A patch of protein surface that mixes tyrosine rings and aliphatic side chains with charged groups sets a binder two tasks at once. It must cover the nonpolar surface closely, and it must offer a partner to any polar group that it cuts off from water. The site considered here, on the Immunity protein 45 domain-containing protein from Bacteroides, posed this problem across a set of loops, a short stretch of strand and part of a helix. All structures and effects on binding were computed, not measured.

The target sequence was: MVKLINYTEYLSRGAILKCKGKYPYEDTLYFMVAEQIGVQAYQLWTISGYYAGMILHKLPSDANYETYAVSTKWLVGNWHEWGYIDCPLEDVWAVENEELFSNLNIKMLNSSY

The starting design, a helical minibinder of 88 residues, was: MKSVREIAYEIMRNNSPEEARERLGDLLAERFGASPDELEAFARNSDAFFDYLESQDFTIEERLDFRTAARLLEFAYIRQLREEAERR

In the starting model, the binder's fifth helix ran across the site from target E81 to target Y50. Its first helix lay against the target loops bearing K22 to P24 and I85 to D86, while its fourth met the strand around target H57 and K58. Each candidate was made from the best design so far, called the current lead, and compared with it.

With R63H introduced, the predicted affinity of the binder for the target fell. R63, on the binder's fifth helix, had formed a salt bridge with target E81, and the mutant could not be placed reliably on the target. Histidine is shorter than arginine and mostly uncharged, so it probably could not maintain that pairing.

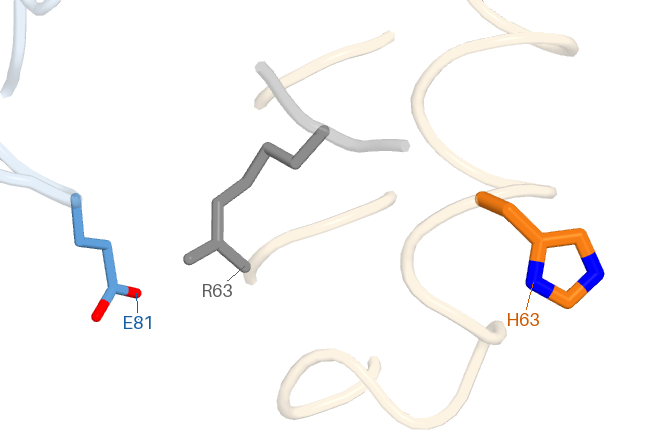
R63H is laid onto the earlier design's pose near target E81, with the old side chain in gray, the new one in orange and the target residue in blue. Dashes in these pictures mark polar contacts in a single prediction; some don't hold up in repeat predictions, and the text doesn't count them.

R71L was tried, and binding dropped in the model. On the same binder helix, R71 had rested against target M54 and hydrogen bonded to the backbone of target I55 and L56. No dependable bound structure emerged for the mutant, but a leucine side chain cannot donate hydrogen bonds and may have left that backbone without a partner.

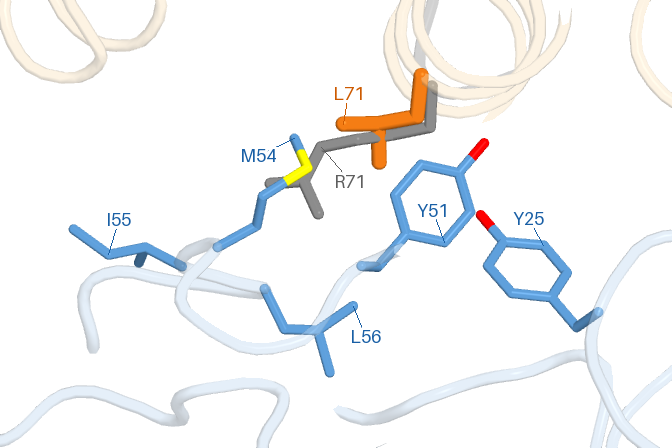
R71L is overlaid on the earlier pose among target Y25, Y51, M54, I55 and L56.

According to the model, R71F likely diminished binding. Phenylalanine offered more surface than leucine for covering target M54, yet it was equally unable to replace arginine's bonds to the target backbone. Its placement remained uncertain, though the two candidates together suggested that nonpolar bulk was not enough at this position.

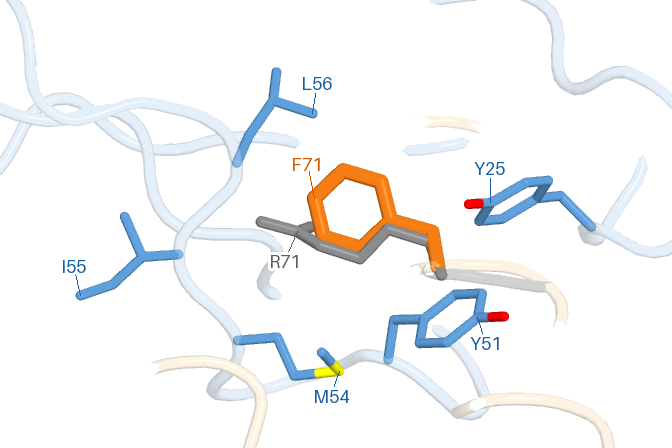
R71F is superimposed on the earlier pose beside target Y25, Y51, M54, I55 and L56.

Relative to the current lead, I60Y made the predicted interaction weaker. Binder I60, near the beginning of the fifth helix, had sat against target E81. A long aromatic side chain may have been hard to fit where a compact one had served, but the modelled complex was too uncertain to confirm any crowding.

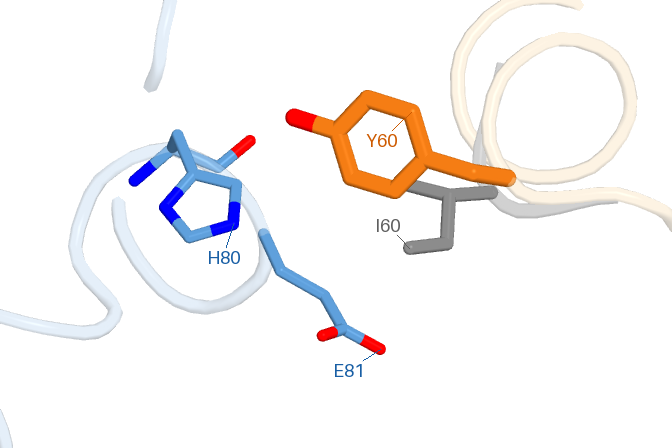
I60Y is shown on the earlier pose with target H80 and E81.

With R63M in place, computed affinity declined. Methionine preserved much of arginine's length and flexibility but none of the charge that had paired with target E81. Although the candidate had no well-defined binding arrangement, the result pointed to the charge as the useful feature of binder R63.

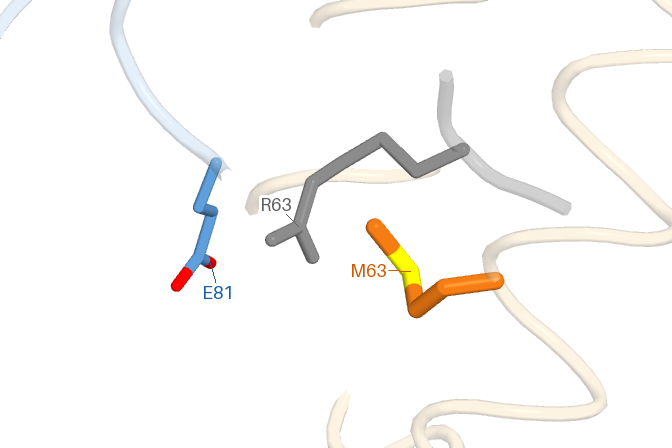
R63M is laid onto the earlier pose next to target E81.

When R63P was tried, modelled binding dropped. The side chain again could not form a salt bridge with target E81, and the model again gave no trustworthy placement. Proline also lacks the backbone amide hydrogen used within a helix, so it may have disturbed the binder's fifth helix as well.

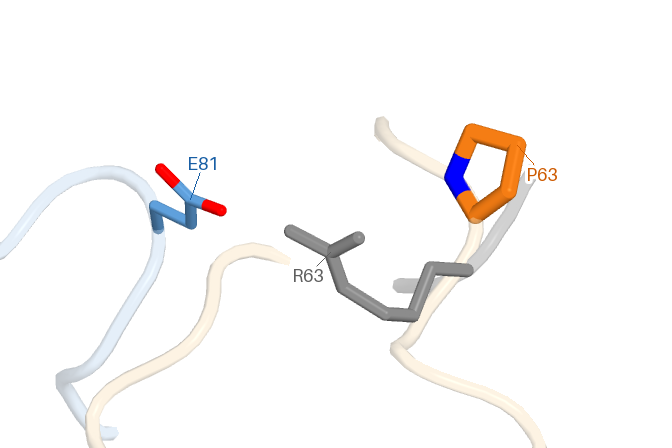
R63P is overlaid on the earlier pose opposite target E81.

The model indicated that R5W likely weakened binding. R5, on the binder's first helix, had leaned on target I85, a reminder that arginine can supply packing surface as well as charge. The rigid tryptophan ring may have fitted there less easily, although its contacts could not be established.

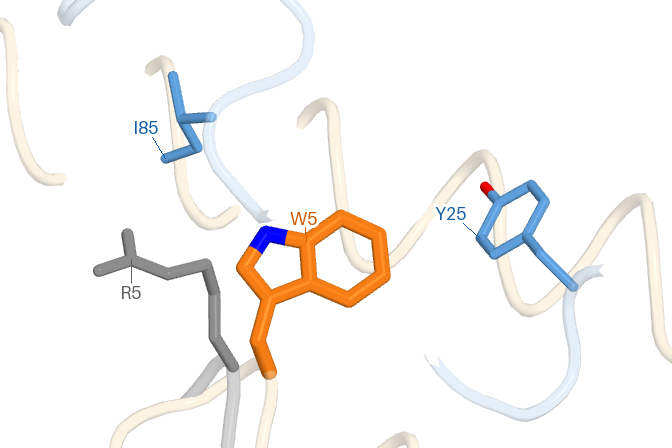
R5W is superimposed on the earlier pose near target Y25 and I85.

Compared with the current lead, still the starting design, F75I made the predicted interaction stronger. On the binder's fifth helix, F75 had touched target P24 and Y51. Isoleucine kept both and also reached target Y25 and M54. A smaller, branched side chain apparently settled among these loop residues better than a flat ring, which illustrates how shape can matter more than size. This candidate became the current lead.

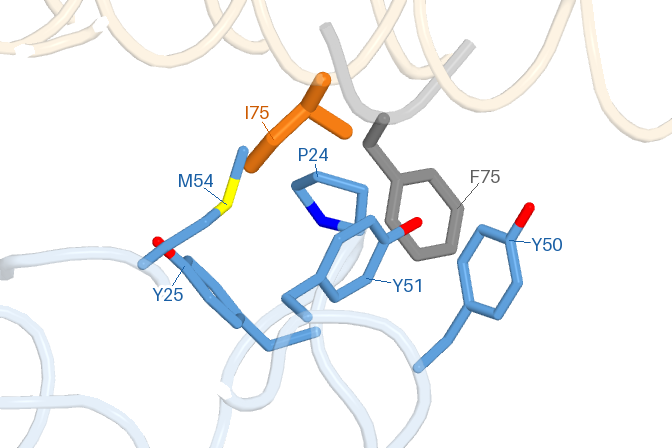
F75I is shown among target P24, Y25, Y50, Y51 and M54.

With R63Y added to that lead, predicted affinity fell sharply. Binder R63 had still been paired with target E81, and the tyrosine variant yielded no credible bound arrangement. Tyrosine can donate a hydrogen bond but carries no positive charge. Loss of the salt bridge was the simplest explanation common to histidine, methionine, proline and tyrosine here.

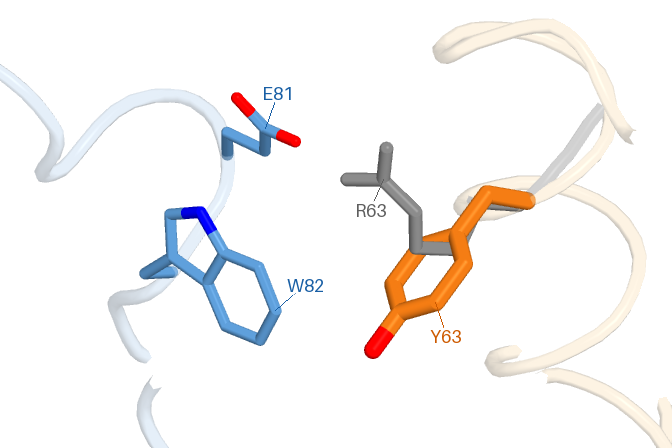
R63Y is laid onto the earlier pose beside target E81 and W82.

Y9W was tried, and the model reported weaker binding. On the binder's first helix, Y9 had lain against target K22 and D86 and hydrogen bonded to D86. Tryptophan contacted target Y23 and P24 instead. The new packing apparently did not repay the loss of the old contacts, including the bond to an acidic residue well suited to a tyrosine hydroxyl.

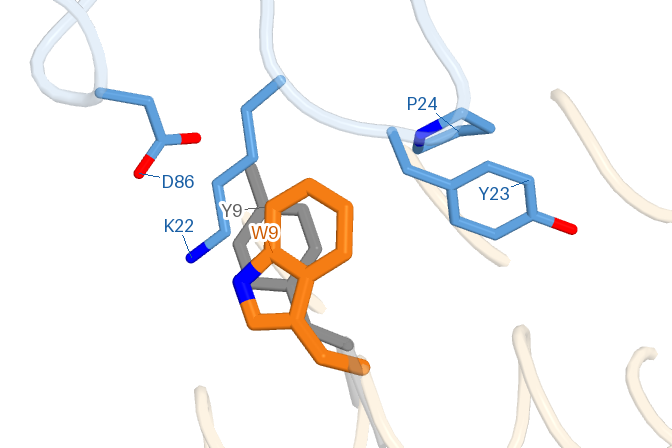
Y9W is shown with target K22, Y23, P24 and D86.

By the model's account, R67H likely enhanced binding. In the current lead, R67 on the fifth helix had hydrogen bonded to target H57 and to the backbone of target L56, while also resting on H57. Histidine gave up the hydrogen bond to H57 but kept the rest and added packing against L56. Elsewhere, binder R63 gained packing against target E81, and binder I78 against target Y51. A compact polar ring may have let the whole helix sit more snugly. R67H was carried forward with F75I.

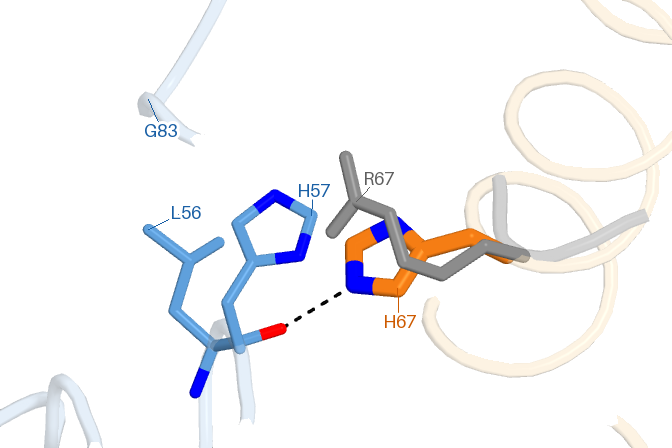
R67H is shown beside target L56, H57 and G83.

Relative to the current lead, M12V made the computed interaction much weaker. M12, on the binder's first helix, had reached target P24, and the valine variant could not be positioned with any certainty. Valine is shorter and less favorable in a helix, so it may have fallen short of the proline, unsettled the helix, or both.

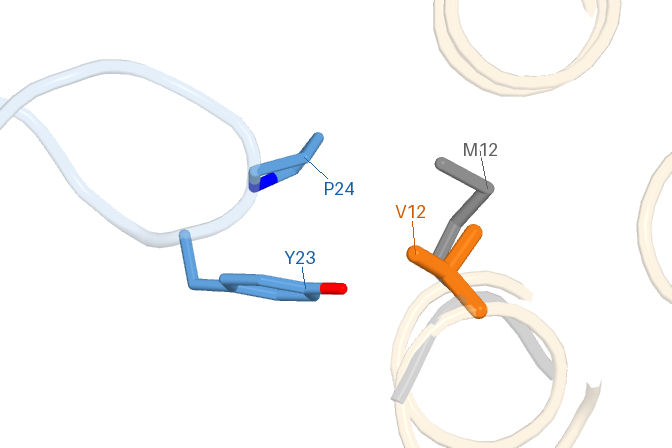
M12V is overlaid on the earlier pose near target Y23 and P24.

With F50Q introduced, predicted affinity dropped steeply. Binder F50, on the fourth helix, had covered target I55, H57 and K58. The model did not settle on a reliable complex for the mutant. A flexible polar amide was probably a poor substitute for a broad nonpolar face along this stretch of the target.

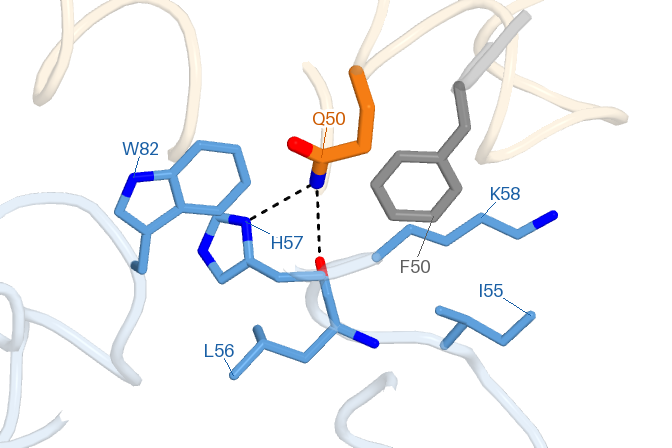
F50Q is shown with target I55, L56, H57, K58 and W82.

E74R was tried, and modelled binding rose. This position on the binder's fifth helix touched target M54 both before and after the mutation, so the contacts did not explain the gain. Reversing the charge may have improved longer-range electrostatics, but no new salt bridge to the target appeared. E74R joined R67H/F75I in the current lead.

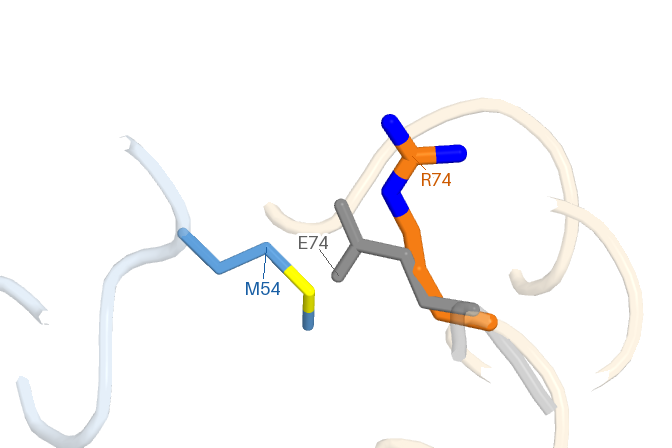
E74R is shown next to target M54.

The model suggested that R13Y likely had little effect on binding. On the binder's first helix, tyrosine lay against target Y23 as arginine had, while binder I78 lost a contact with target M54 elsewhere. Pairing one aromatic ring with another brought no evident net advantage, and R13 was retained.

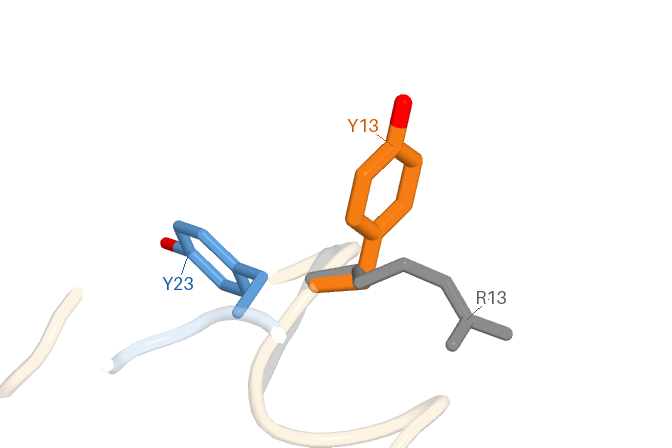
R13Y is shown beside target Y23.

Against the current lead, F50M made the predicted interaction neither clearly stronger nor weaker. Binder F50 had by then spanned target I55, L56, H57 and K58, and methionine kept all but K58. Set beside the glutamine result, this suggested that the position needed a sizeable hydrophobic side chain, though not necessarily an aromatic one. The lead kept F50.

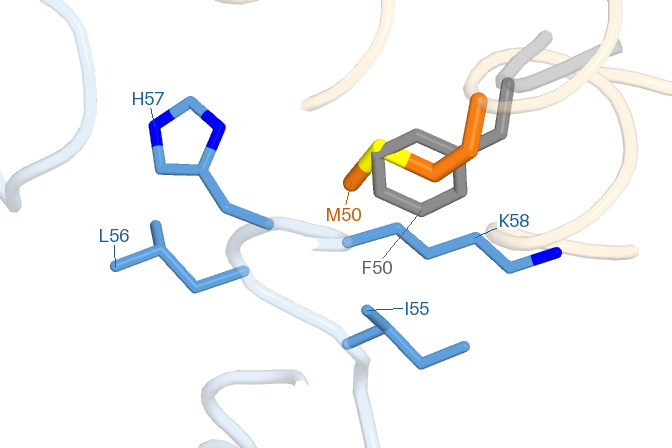
F50M is shown against target I55, L56, H57 and K58.

With L64I introduced, computed affinity rose. L64, on the binder's fifth helix, had contacted target E81 and I85, whereas isoleucine touched only E81. Meanwhile binder R5 gained a salt bridge with target D86, while also coming close to the like charge of target K22. The local contacts alone did not account for the gain, but moving the side chain's branch point may have shifted the interface enough to favor the new ion pair. L64I was carried forward.

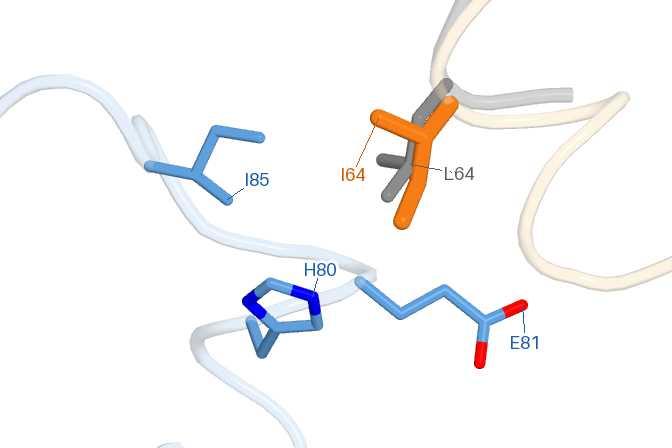
L64I is shown with target H80, E81 and I85.

R79M was tried, and binding held about steady in the model. In the current lead, R79 on the fifth helix had hydrogen bonded to target Y23 and lain against target Y23, P24 and Y51. Methionine kept only the Y51 contact. The contacts did not explain why so little changed, although a polar bond at a surface often gains little over bonding to water. R79 stayed.

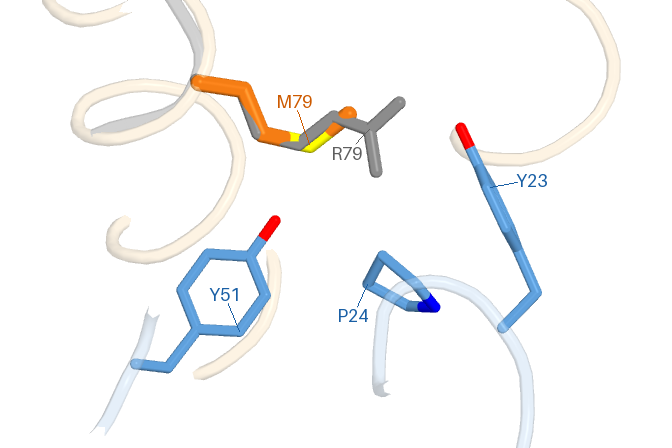
R79M is shown near target Y23, P24 and Y51.

Going by the model, R13K likely left binding about the same. Binder R13 had rested on target Y23, close to the positive charge of target K22. Lysine only grazed Y23 and was no longer seen close to K22, so reduced packing and reduced repulsion may have offset each other. The mutation was not kept.

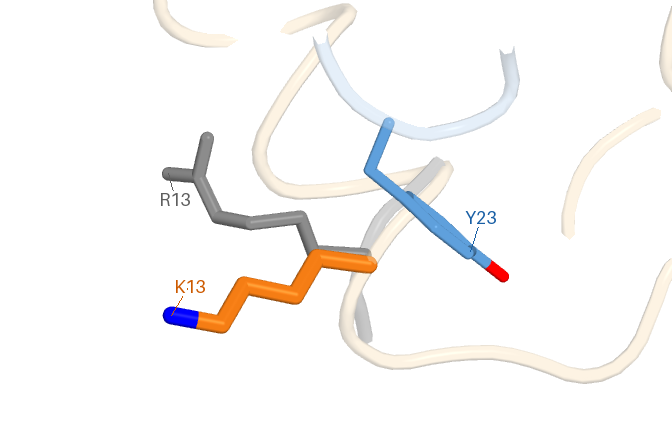
R13K is shown alongside target Y23.

The best design overall carried L64I/R67H/E74R/F75I. It was predicted to bind far better than the starting design, and its interface was modelled with confidence.

Its sequence was: MKSVREIAYEIMRNNSPEEARERLGDLLAERFGASPDELEAFARNSDAFFDYLESQDFTIEERIDFHTAARLLRIAYIRQLREEAERR

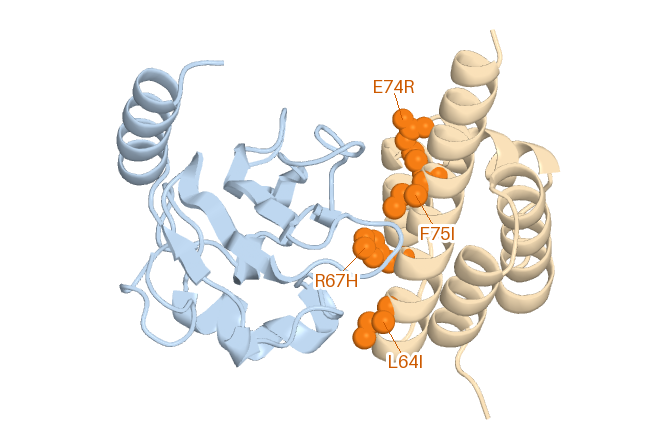
The whole final complex is shown with the target in pale blue, the binder in pale orange and the side chains of L64I/R67H/E74R/F75I as orange spheres.

Taken together, the predictions favored a binder that met this target with well-fitted hydrophobic side chains and specific polar partners. All the retained mutations lay on the binder's fifth helix. There the model preferred a branched aliphatic residue at position 75, among target P24, Y25, Y51 and M54, and a compact hydrogen-bonding ring at 67, against target L56 and H57. It also preferred isoleucine to leucine at 64 and arginine to glutamate at 74, for less certain reasons. Arginine was favored at binder position 63, paired with target E81, and at 71, where its hydrogen bonding went to the target backbone at the start and to target Y25 in the final model.

On the binder's other helices, the predictions favored tyrosine at 9 to bond with target D86, the reach of methionine at 12 to meet target P24, and phenylalanine or methionine at 50 to cover the target strand. Binder positions 13 and 79 tolerated the substitutions tried. The changes to avoid, as modelled, were removing the charge at 63, making 71 nonpolar, putting a polar side chain such as glutamine at 50, shortening 12 to valine, and introducing bulkier aromatic side chains at 5, 9 or 60.